Interviewer: The target is a tautomerase family protein from Gammaproteobacteria. The two sequences come first.

Target: MPLYTVSTFNPIPQDKKQIIAKGITDTHCEITGAPAQFVQVLFFHGIKINKKQIAYVTGSIRSGRDASTKNKIITGFKEVIVNAIVTKQTNDSIGPERVSVVLQDVPAKWAIEGGAIMPEPGQEAEWLEKYAN

Starting binder: MIKKVLEIELKGGQTLELYGINPDPDDLKEIIIEAVVGLYVQEYNLNFSPDKKIEVIEKFGPHVFKSAEELEEFVDEVIEELEKRKEEDDDN

The two are predicted to dock like this:
Amino acid sequence: MPLYTVSTFNPIPQDKKQIIAKGITDTHCEITGAPAQFVQVLFFHGIKINKKQIAYVTGSIRSGRDASTKNKIITGFKEVIVNAIVTKQTNDSIGPERVSVVLQDVPAKWAIEGGAIMPEPGQEAEWLEKYAN
Amino acid sequence: MIKKVLEIELKGGQTLELYGINPDPDDLKEIIIEAVVGLYVQEYNLNFSPDKKIEVIEKFGPHVFKSAEELEEFVDEVIEELEKRKEEDDDN
Repeated sequence: MPLYTVSTFNPIPQDKKQIIAKGITDTHCEITGAPAQFVQVLFFHGIKINKKQIAYVTGSIRSGRDASTKNKIITGFKEVIVNAIVTKQTNDSIGPERVSVVLQDVPAKWAIEGGAIMPEPGQEAEWLEKYAN
Repeated sequence: MIKKVLEIELKGGQTLELYGINPDPDDLKEIIIEAVVGLYVQEYNLNFSPDKKIEVIEKFGPHVFKSAEELEEFVDEVIEELEKRKEEDDDN
């Protein structure tokens, strides 16, 4: 179950948060085939970031994604955020390089040490029955 | 529909907003821990490995939240723990 955290110094306007959350979810689901209900997007502001950046995105994803897949996710997230934050009269010098995206593989074994093993997409009901007791 | 599911104002004036489609309430603890740990590893240039991230999750992971205030206090505790570990690593 991926969590993507979008961190900025200044708060992102509310309507843009909705656009970014949808764009991140759609990008992840199109690339991985996962159901949208498993994608969570967290916004956090008031964080010191490198002043050359407009946003940082971090994510922990289940292991098994190759570098090509992760690069597609990274590229897609950068475009989603730039398009949402920069106004319609975008300067070409303000582009995806101003967004940092870091994805980290987390083996399912690592996730269970704080709780139960996280389910594969589509197996949530069976997983809950197995580990909720 | 993707909607704002949770909004918490932390004691330091930071705001945390979670967006999703009806997330499982039992997952909120791990979602917040992972977010806070990931934030500090990536945003504050902390020298953490994946093993340290799991160690923090193990220390705080069994916590069950019953209110927004309890969640906010827990997040603050995790932040303080990560900042202590940063000072120890910088001194080496």

Designer: Every structure and effect discussed here is computed, not measured: a structural model's predictions, likely to hold but unverified.

Interviewer: The first mutant carries two swaps, L16Q on the binder's strand 2 and D24E in a loop. What do the old residues touch, and what happens?

Designer: The model gives no trustworthy pose for the starting design, so the contacts of L16 and D24 can't be read. Predicted binding is reduced, and the starting design stays the best so far. The mutant has no reliable pose either. L16Q trades an oily side chain for a polar one, which may cost binding if that position faces greasy target residues, but D24E came along and the two can't be separated.

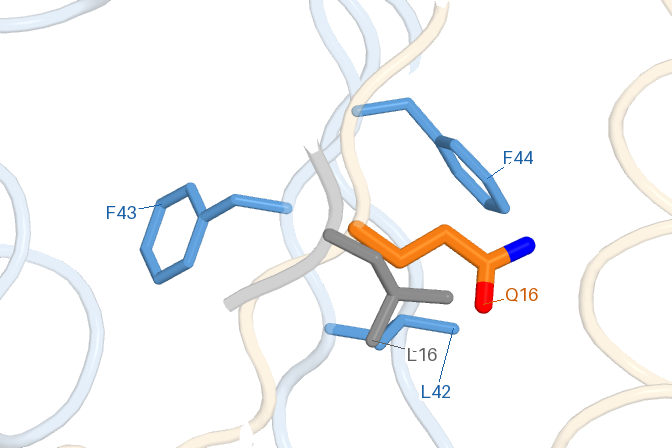
Close-up of L16Q near the target's L42, F43 and F44, with the old side chain in gray, the new one in orange and the target's residues in blue. Throughout, dashed lines are the polar contacts of just the one model drawn; only those that persist from model to model count as bonds in the text.

Interviewer: Next, from the same starting design, come three swaps: I2V in a loop near the front of the binder, and G38Q and L39A on helix 1. What changes?

Designer: The old contacts are again unreadable. Predicted binding is unchanged, so nothing is carried forward. This mutant does get a readable pose. V2 packs against the target's A21, K22 and T25, and its backbone hydrogen-bonds to the target's Q18. A39 rests on F44, while Q38 has no lasting contact. Valine is only slightly smaller than isoleucine and just as oily, which may be why I2V is tolerated.

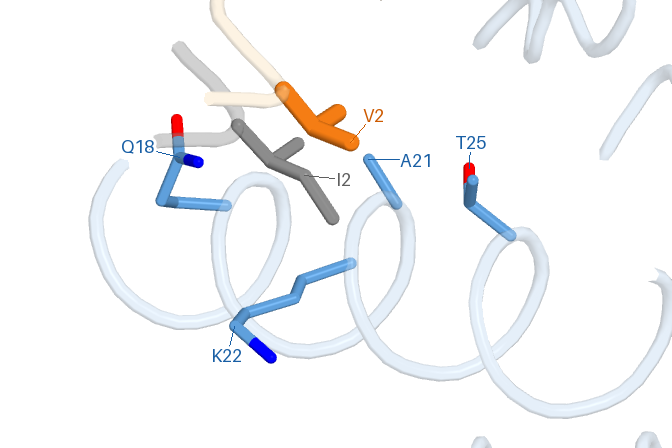
Close-up of I2V beside the target's Q18, A21, K22 and T25.

Interviewer: Now T15L and L18Q, both on strand 2, together with D51T on helix 2, again on the starting design. How does that mutant do?

Designer: There is no dependable picture of what T15, L18 or D51 touch beforehand. Computed binding goes down, and the starting design remains the best. The new contacts are just as uncertain. Two of the swaps reverse the character of a strand position, polar to oily at 15 and oily to polar at 18. Either might hurt, but the predictions don't say which does.

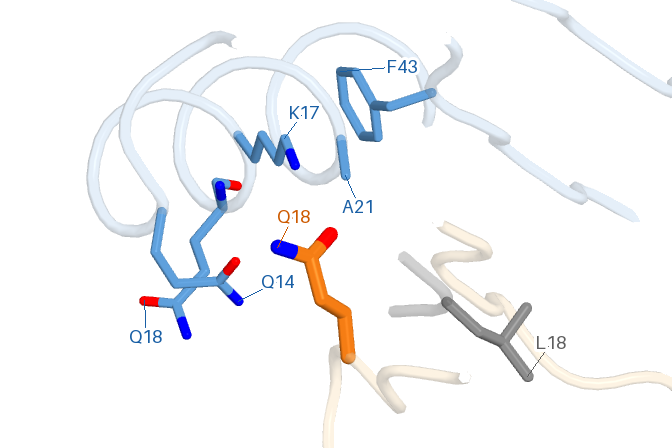
Close-up of L18Q with the target's Q14, K17, Q18, A21 and F43, the old binder laid onto the new pose.

Interviewer: What about G38Q on its own, in helix 1 of the starting design?

Designer: G38 has no contacts that can be read. The swap leaves predicted binding unchanged, and the best design so far stays put. Q38 has no trustworthy contacts here either. With no other swap to mask its effect, position 38 looks tolerant of a larger polar side chain, at least in this design.

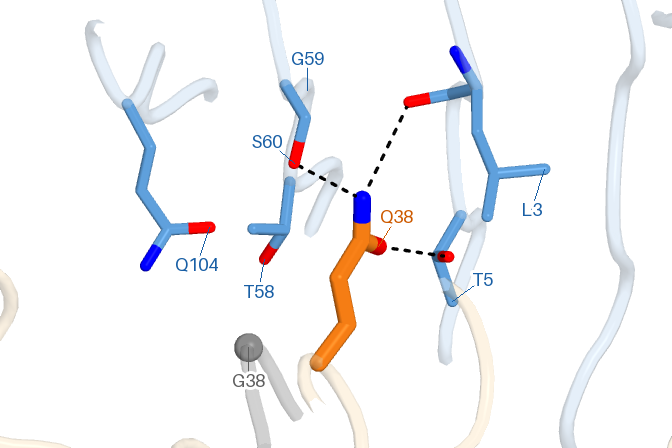
Close-up of G38Q with the target's L3, T5, T58, G59, S60 and Q104.

Interviewer: Two more helix 1 positions: E34Q and E43I, both removing a negative charge from the starting design. Does that matter?

Designer: What the two glutamates touch is unknown at this stage. Computed binding stays level, so neither swap is kept. The mutant's pose is no clearer, and nothing in the contacts explains the result. Glutamine is close to glutamate in size and still polar, so E34Q is a mild change. E43I is a bigger one, and a small effect from either could be hidden by the other.

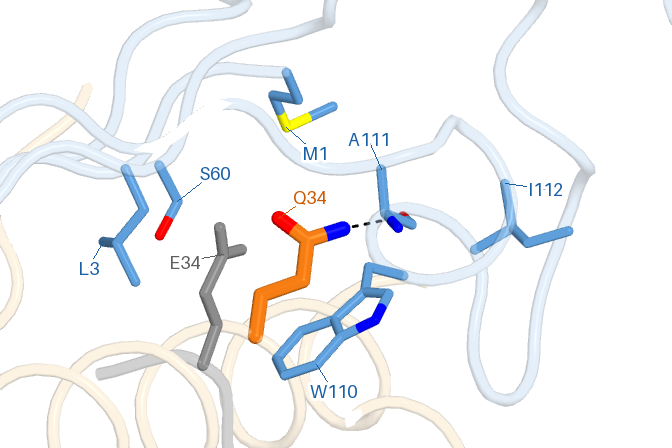
Close-up of E34Q with the target's M1, L3, S60, W110, A111 and I112.

Interviewer: Then Y44F on helix 1 and I54K on helix 2, still on the starting design?

Designer: Neither old residue has contacts worth trusting. The pair makes no real difference to predicted binding, and the starting design holds its place. No reliable contacts appear afterwards. Y44F removes only a hydroxyl and keeps the aromatic ring, a modest change. I54K puts a charge where an oily side chain was, and the model doesn't show why that costs nothing.

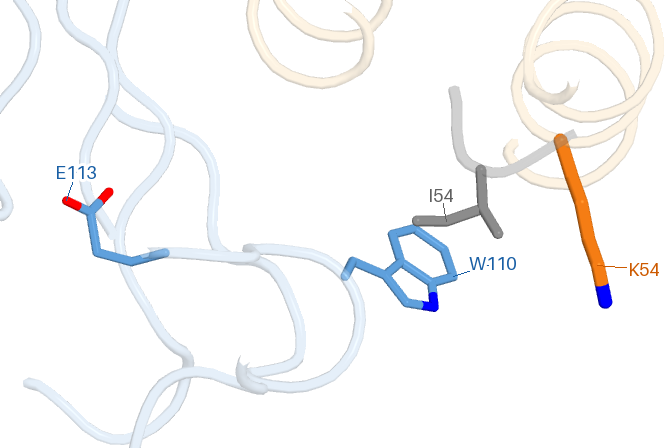
Close-up of I54K near the target's W110 and E113.

Interviewer: The next mutant has K29M and L39I on helix 1 and E58M on helix 2. What do they do to the starting design?

Designer: All three old residues lack a readable set of contacts. Predicted binding is unchanged, and the mutant is set aside. Its own contacts can't be read. L39I swaps one oily side chain for another of the same size, so a flat result there is unsurprising. The other two replace charges with methionine, with no visible consequence.

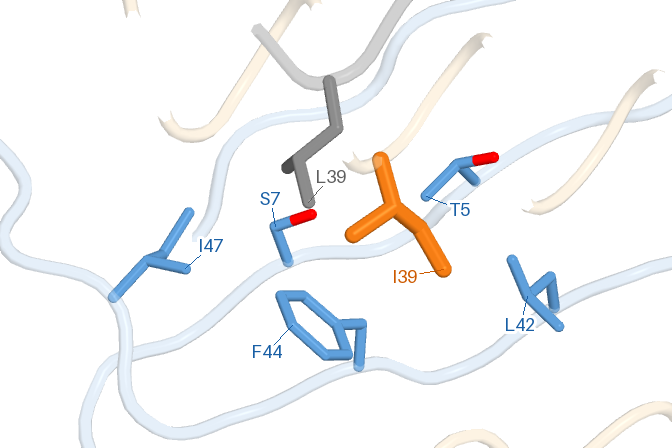
Close-up of L39I with the target's T5, S7, L42, F44 and I47.

Interviewer: Position 2 comes back with a much larger residue, I2W, paired with E43T on helix 1. Is the extra bulk welcome?

Designer: As before, the starting design gives no firm contacts for either residue. The mutant is predicted to destabilize the complex, and the best design so far doesn't change. No trustworthy contacts replace the old ones. Tryptophan may simply be too large for the spot, which would fit with valine being tolerated there, but E43T could share the blame.

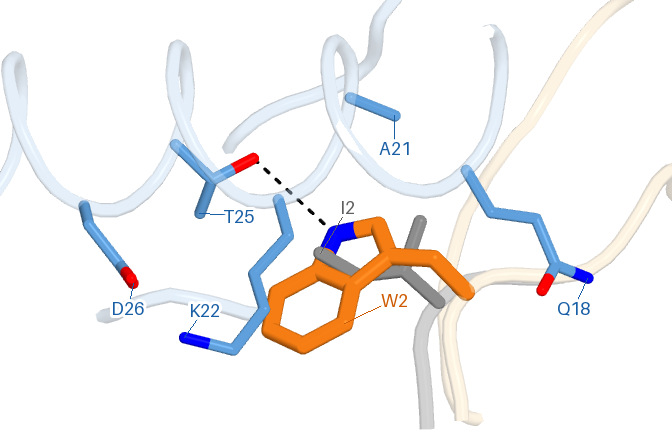
Close-up of I2W beside the target's Q18, A21, K22, T25 and D26.

Interviewer: A single swap now, P23V, in the loop that follows strand 2. Does the starting design need that proline?

Designer: Its contacts are unknown at this point. Computed binding neither rises nor falls, so the proline stays by default. V23 has no dependable contacts to report. Both side chains are compact and oily, which may be why the exchange is neutral.

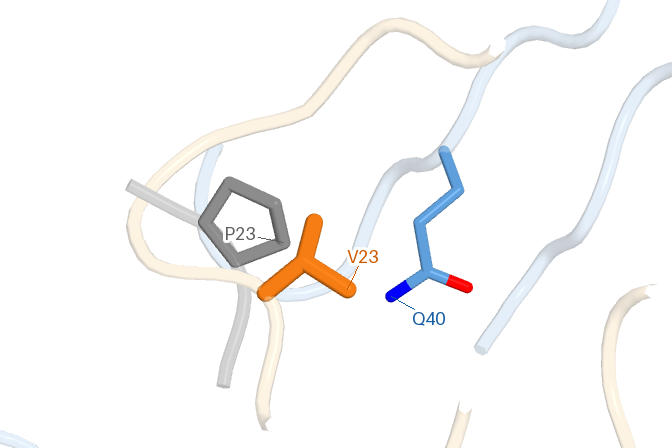
Close-up of P23V near the target's Q40.

Interviewer: T15S on strand 2 and G61T in a loop, again on the starting design. What follows?

Designer: Neither position has contacts that can be trusted beforehand. The prediction is no change, and the starting design is kept. The contacts remain unreadable. Serine keeps threonine's hydroxyl and loses only a methyl group, so T15S is a gentle swap, unlike the leucine tried there earlier.

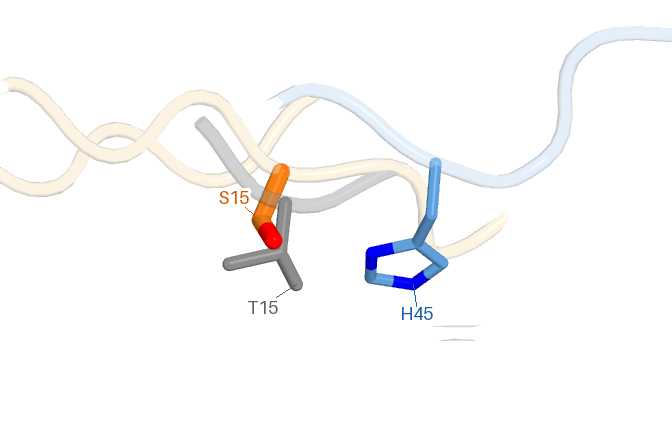
Close-up of T15S beside the target's H45.

Interviewer: Now Q14R on strand 2 with A35G on helix 1. One side chain grows and gains a charge, and the other vanishes.

Designer: Both start without readable contacts. Predicted binding is improved, plainly so, and this mutant becomes the best design so far. R14 lightly meets the target's H45 and G46, while G35 grazes L3, T5, L42 and F44. Those contacts are too slight to explain the gain, and the two swaps can't be credited separately.

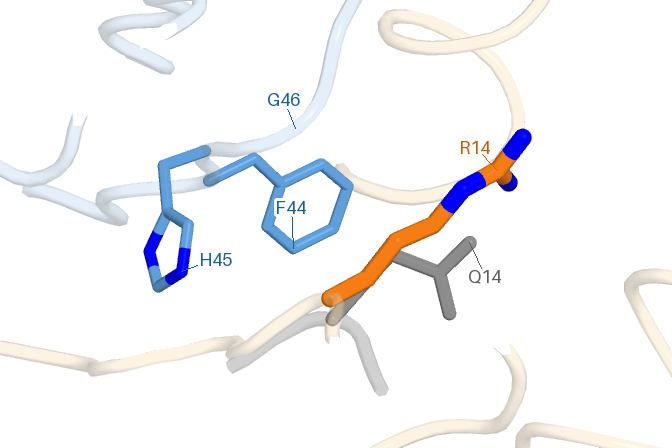
Close-up of Q14R with the target's F44, H45 and G46.

Interviewer: Building on that mutant, G20E is tried alone at the end of strand 2. What is G20 doing there?

Designer: It sits lightly against the target's V39 and Q40. With glutamate in its place, predicted binding is reduced, and the Q14R and A35G mutant remains the best. The model no longer gives a pose to rely on. A likely reason is size: glycine has no side chain, and glutamate brings a long, charged one into a spot that was in contact with the target.

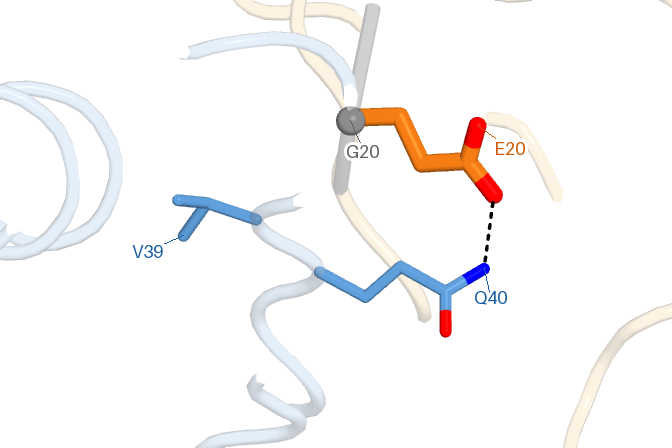
Close-up of G20E near the target's V39 and Q40.

Interviewer: Three swaps come next on the best design so far: K4V on strand 1, E17D on strand 2 and V36P on helix 1. What do the old residues contribute?

Designer: K4 lightly touches the target's Q14 and Q18, and V36 grazes F44. E17 does much more. It forms a salt bridge with the target's K17 and packs on it, hydrogen-bonds to Q14, and pairs backbone to backbone with F43. The mutant is predicted to destabilize the complex severely, so it isn't kept. The trusted pose is gone. Proline often disrupts helices, so V36P is a plausible contributor, though the trial doesn't isolate it.

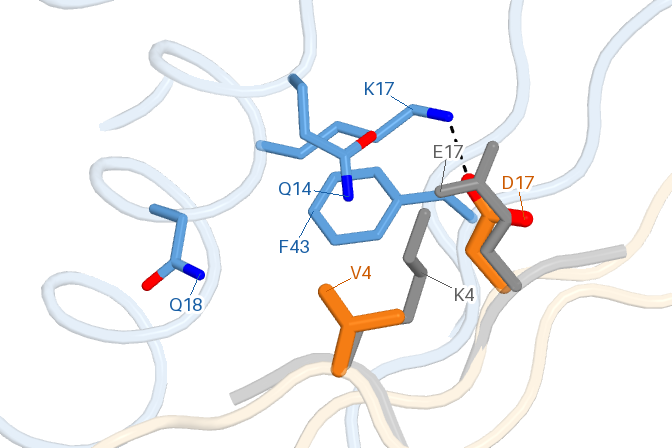
Close-up of E17D and K4V with the target's Q14, K17, Q18 and F43.

Interviewer: E43I returns, this time alone and on the best design so far. What does E43 touch now?

Designer: It packs against the target's I47. With isoleucine there, computed binding goes up, and this mutant is the new best. The pose shifts: I43 now packs on Y56, I2 trades T25 for K22, and L18 picks up Q40. An oily side chain probably suits Y56 better than a charged one. The same swap made no difference alongside E34Q in the starting design, so its value may depend on the background.

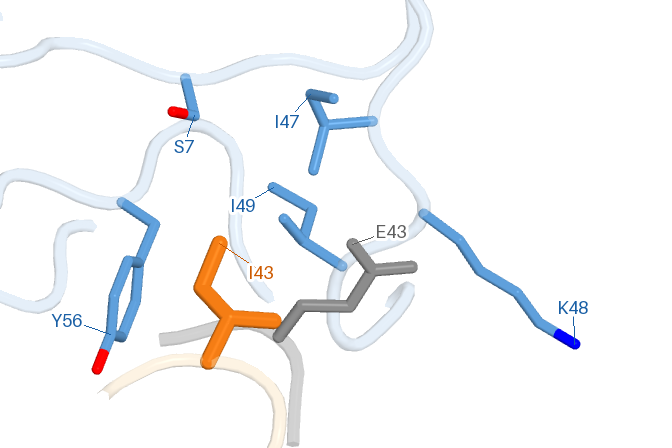
Close-up of E43I with the target's S7, I47, K48, I49 and Y56, the old binder laid onto the new pose.

Interviewer: The following mutant replaces three polar residues with oily ones: R14L and E17M on strand 2, and E34M on helix 1. What is at stake?

Designer: R14 packs on the target's G46, and E34 on L3. E17 still has its salt bridge and packing with K17, plus the backbone pairing with F43. Predicted binding falls a long way, and the best design so far stands. No reliable pose survives. Methionine can't form a salt bridge, so losing the charge opposite K17 probably hurts, but the other two swaps may add to the damage.

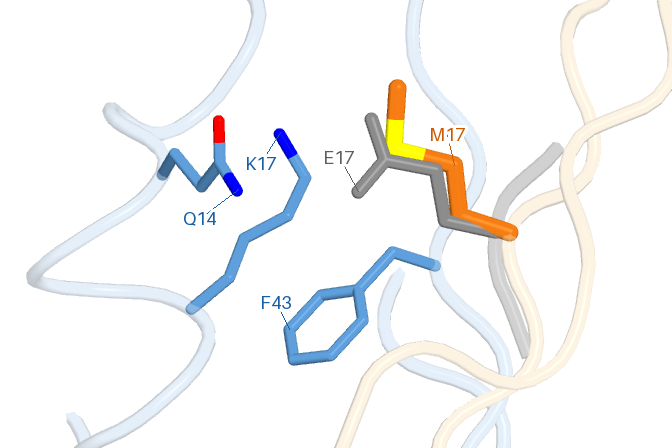
Close-up of E17M with the target's Q14, K17 and F43.

Interviewer: Another triple on the best design so far: Y19W on strand 2, with L39A and Q42S on helix 1. What would be given up?

Designer: Y19 hydrogen-bonds to the target's Q14, packs on K17, Q18, A21, V41 and F43, and pairs backbone to backbone with V41. L39 packs on F44, and Q42 on T58 and V102. Predicted binding is greatly improved, and all three swaps are carried forward. W19 keeps the backbone pairing and most of the packing but loses the hydrogen bond and the V41 contact. A39 still meets F44, and S42 lightly touches Y56, T58 and V102. Elsewhere, I2 regains T25 but loses its backbone hydrogen bond to Q18, E17 hydrogen-bonds to Q14, and P23 reaches Q40. Tryptophan's broad aromatic surface may help, but no single swap can claim the gain.

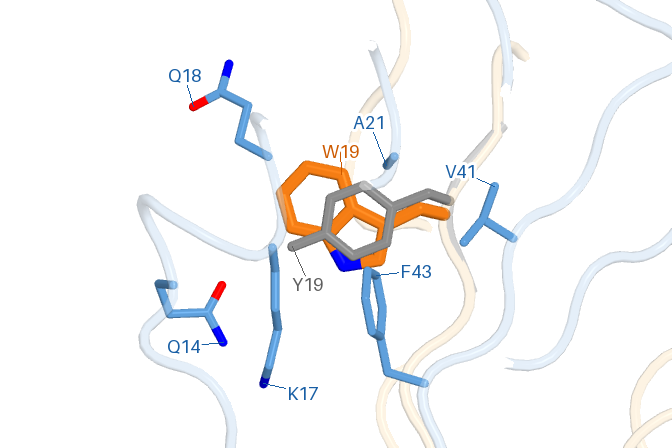
Close-up of Y19W with the target's Q14, K17, Q18, A21, V41 and F43.

Interviewer: On that new best, E17R on strand 2 joins S42R and I43Q on helix 1. What do those three positions hold?

Designer: E17 has its salt bridge, packing and hydrogen bond with the target's K17 and Q14, and its backbone pairing with F43. S42 brushes Y56, T58 and V102, and I43 packs on I49 and Y56. Computed binding drops sharply, and the mutant is dropped with it. Its pose can't be trusted. Arginine would set a positive charge against the positive K17, a likely penalty, though the two helix swaps may matter as well.

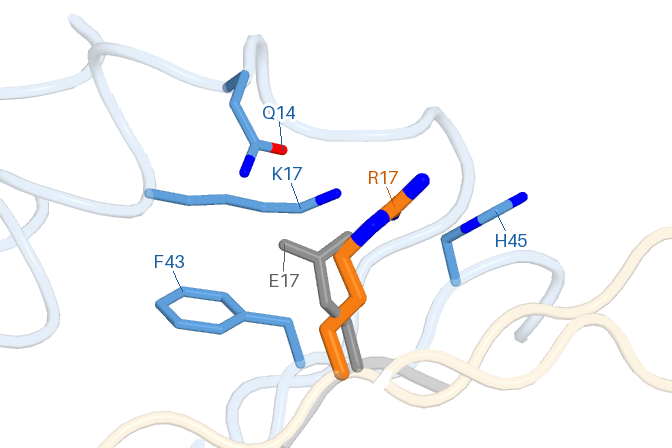
Close-up of E17R with the target's Q14, K17, F43 and H45.

Interviewer: T15N on strand 2, with I31V and G35R on helix 1, again on the best design so far?

Designer: T15 pairs with the target's H45 through the backbone and also hydrogen-bonds to it. I31 packs on L3 and Q40, and G35 lightly touches L3, T5 and L42. The mutant is predicted to destabilize the complex by a wide margin, so the best design is unchanged. No dependable contacts remain. G35R is the most drastic swap, placing a long charged side chain near oily L3 and L42, and may well be a large part of the loss. The trial can't confirm that.

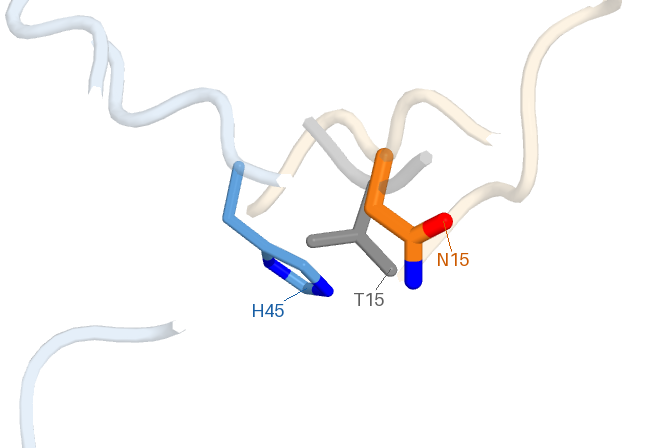
Close-up of T15N beside the target's H45.

Interviewer: And D24S in the loop, with S42L and Y44W on helix 1?

Designer: D24 packs on the target's G114, and S42 lightly touches Y56, T58 and V102. Y44 packs on I47 and K48, and its side chain hydrogen-bonds to the backbone of K48. Predicted binding is strongly reduced, and the best design so far stays as it is. S24 has no steady contact. L42 packs on T58 and V102, while W44 keeps only I47. The binder's D27 also moves away from the target's E113, a like charge, which ought to help if anything. The lost contacts at 24 and 44 fit the decline, but they don't prove its cause.

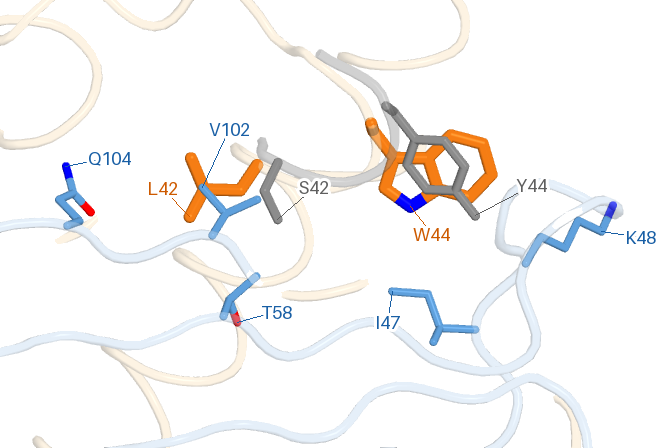
Close-up of S42L and Y44W with the target's I47, K48, T58, V102 and Q104.

Interviewer: Which design ends up best overall?

Designer: The one carrying Q14R, A35G, E43I, Y19W, L39A and Q42S. Its predicted binding is far better than the starting design's, and its pose is now a confident one.

Final binder: MIKKVLEIELKGGRTLELWGINPDPDDLKEIIIEGVVGAYVSIYNLNFSPDKKIEVIEKFGPHVFKSAEELEEFVDEVIEELEKRKEEDDDN

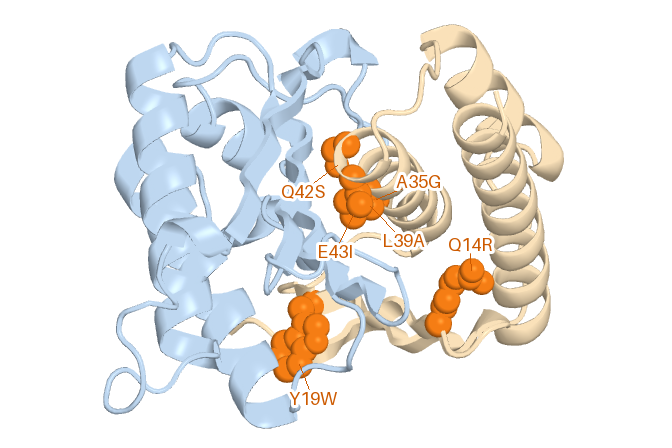
The whole final complex, with the target in pale blue, the binder in pale orange and the side chains that differ from the start as orange spheres.

Interviewer: So what does this target want from a binder?

Designer: The predictions favor a strand 2 that pairs with the target's strand at V41, F43 and H45, with helix 1 covering the oily patch beside it. On the strand, position 17 favors glutamate, facing the target's K17 and Q14. Aspartate, methionine and arginine all came with large predicted losses, though always in company. Position 19 favors a large aromatic, and tryptophan sits in the best design. Positions 16 and 18 favor oily side chains, near L42 and, for 16, F44. Position 15 favors a small hydroxyl residue by H45, and position 20 favors glycine.

On helix 1, position 43 favors an oily residue against I49 and Y56, the clearest lesson because E43I was also tried alone. Positions 35, 39 and 42 are small in the best design, and Y44 reaches I47 and K48. At the front of the binder, a mid-sized oily residue at position 2 suits A21, K22 and T25.

What to avoid: a positive charge facing K17, bulk at position 20, and probably proline within helix 1 or a long charged side chain at position 35. Positions 23 and 38 look forgiving, since single swaps there changed nothing in the starting design. Most of the other lessons come from swaps made together, so they are best treated as leads to test one at a time.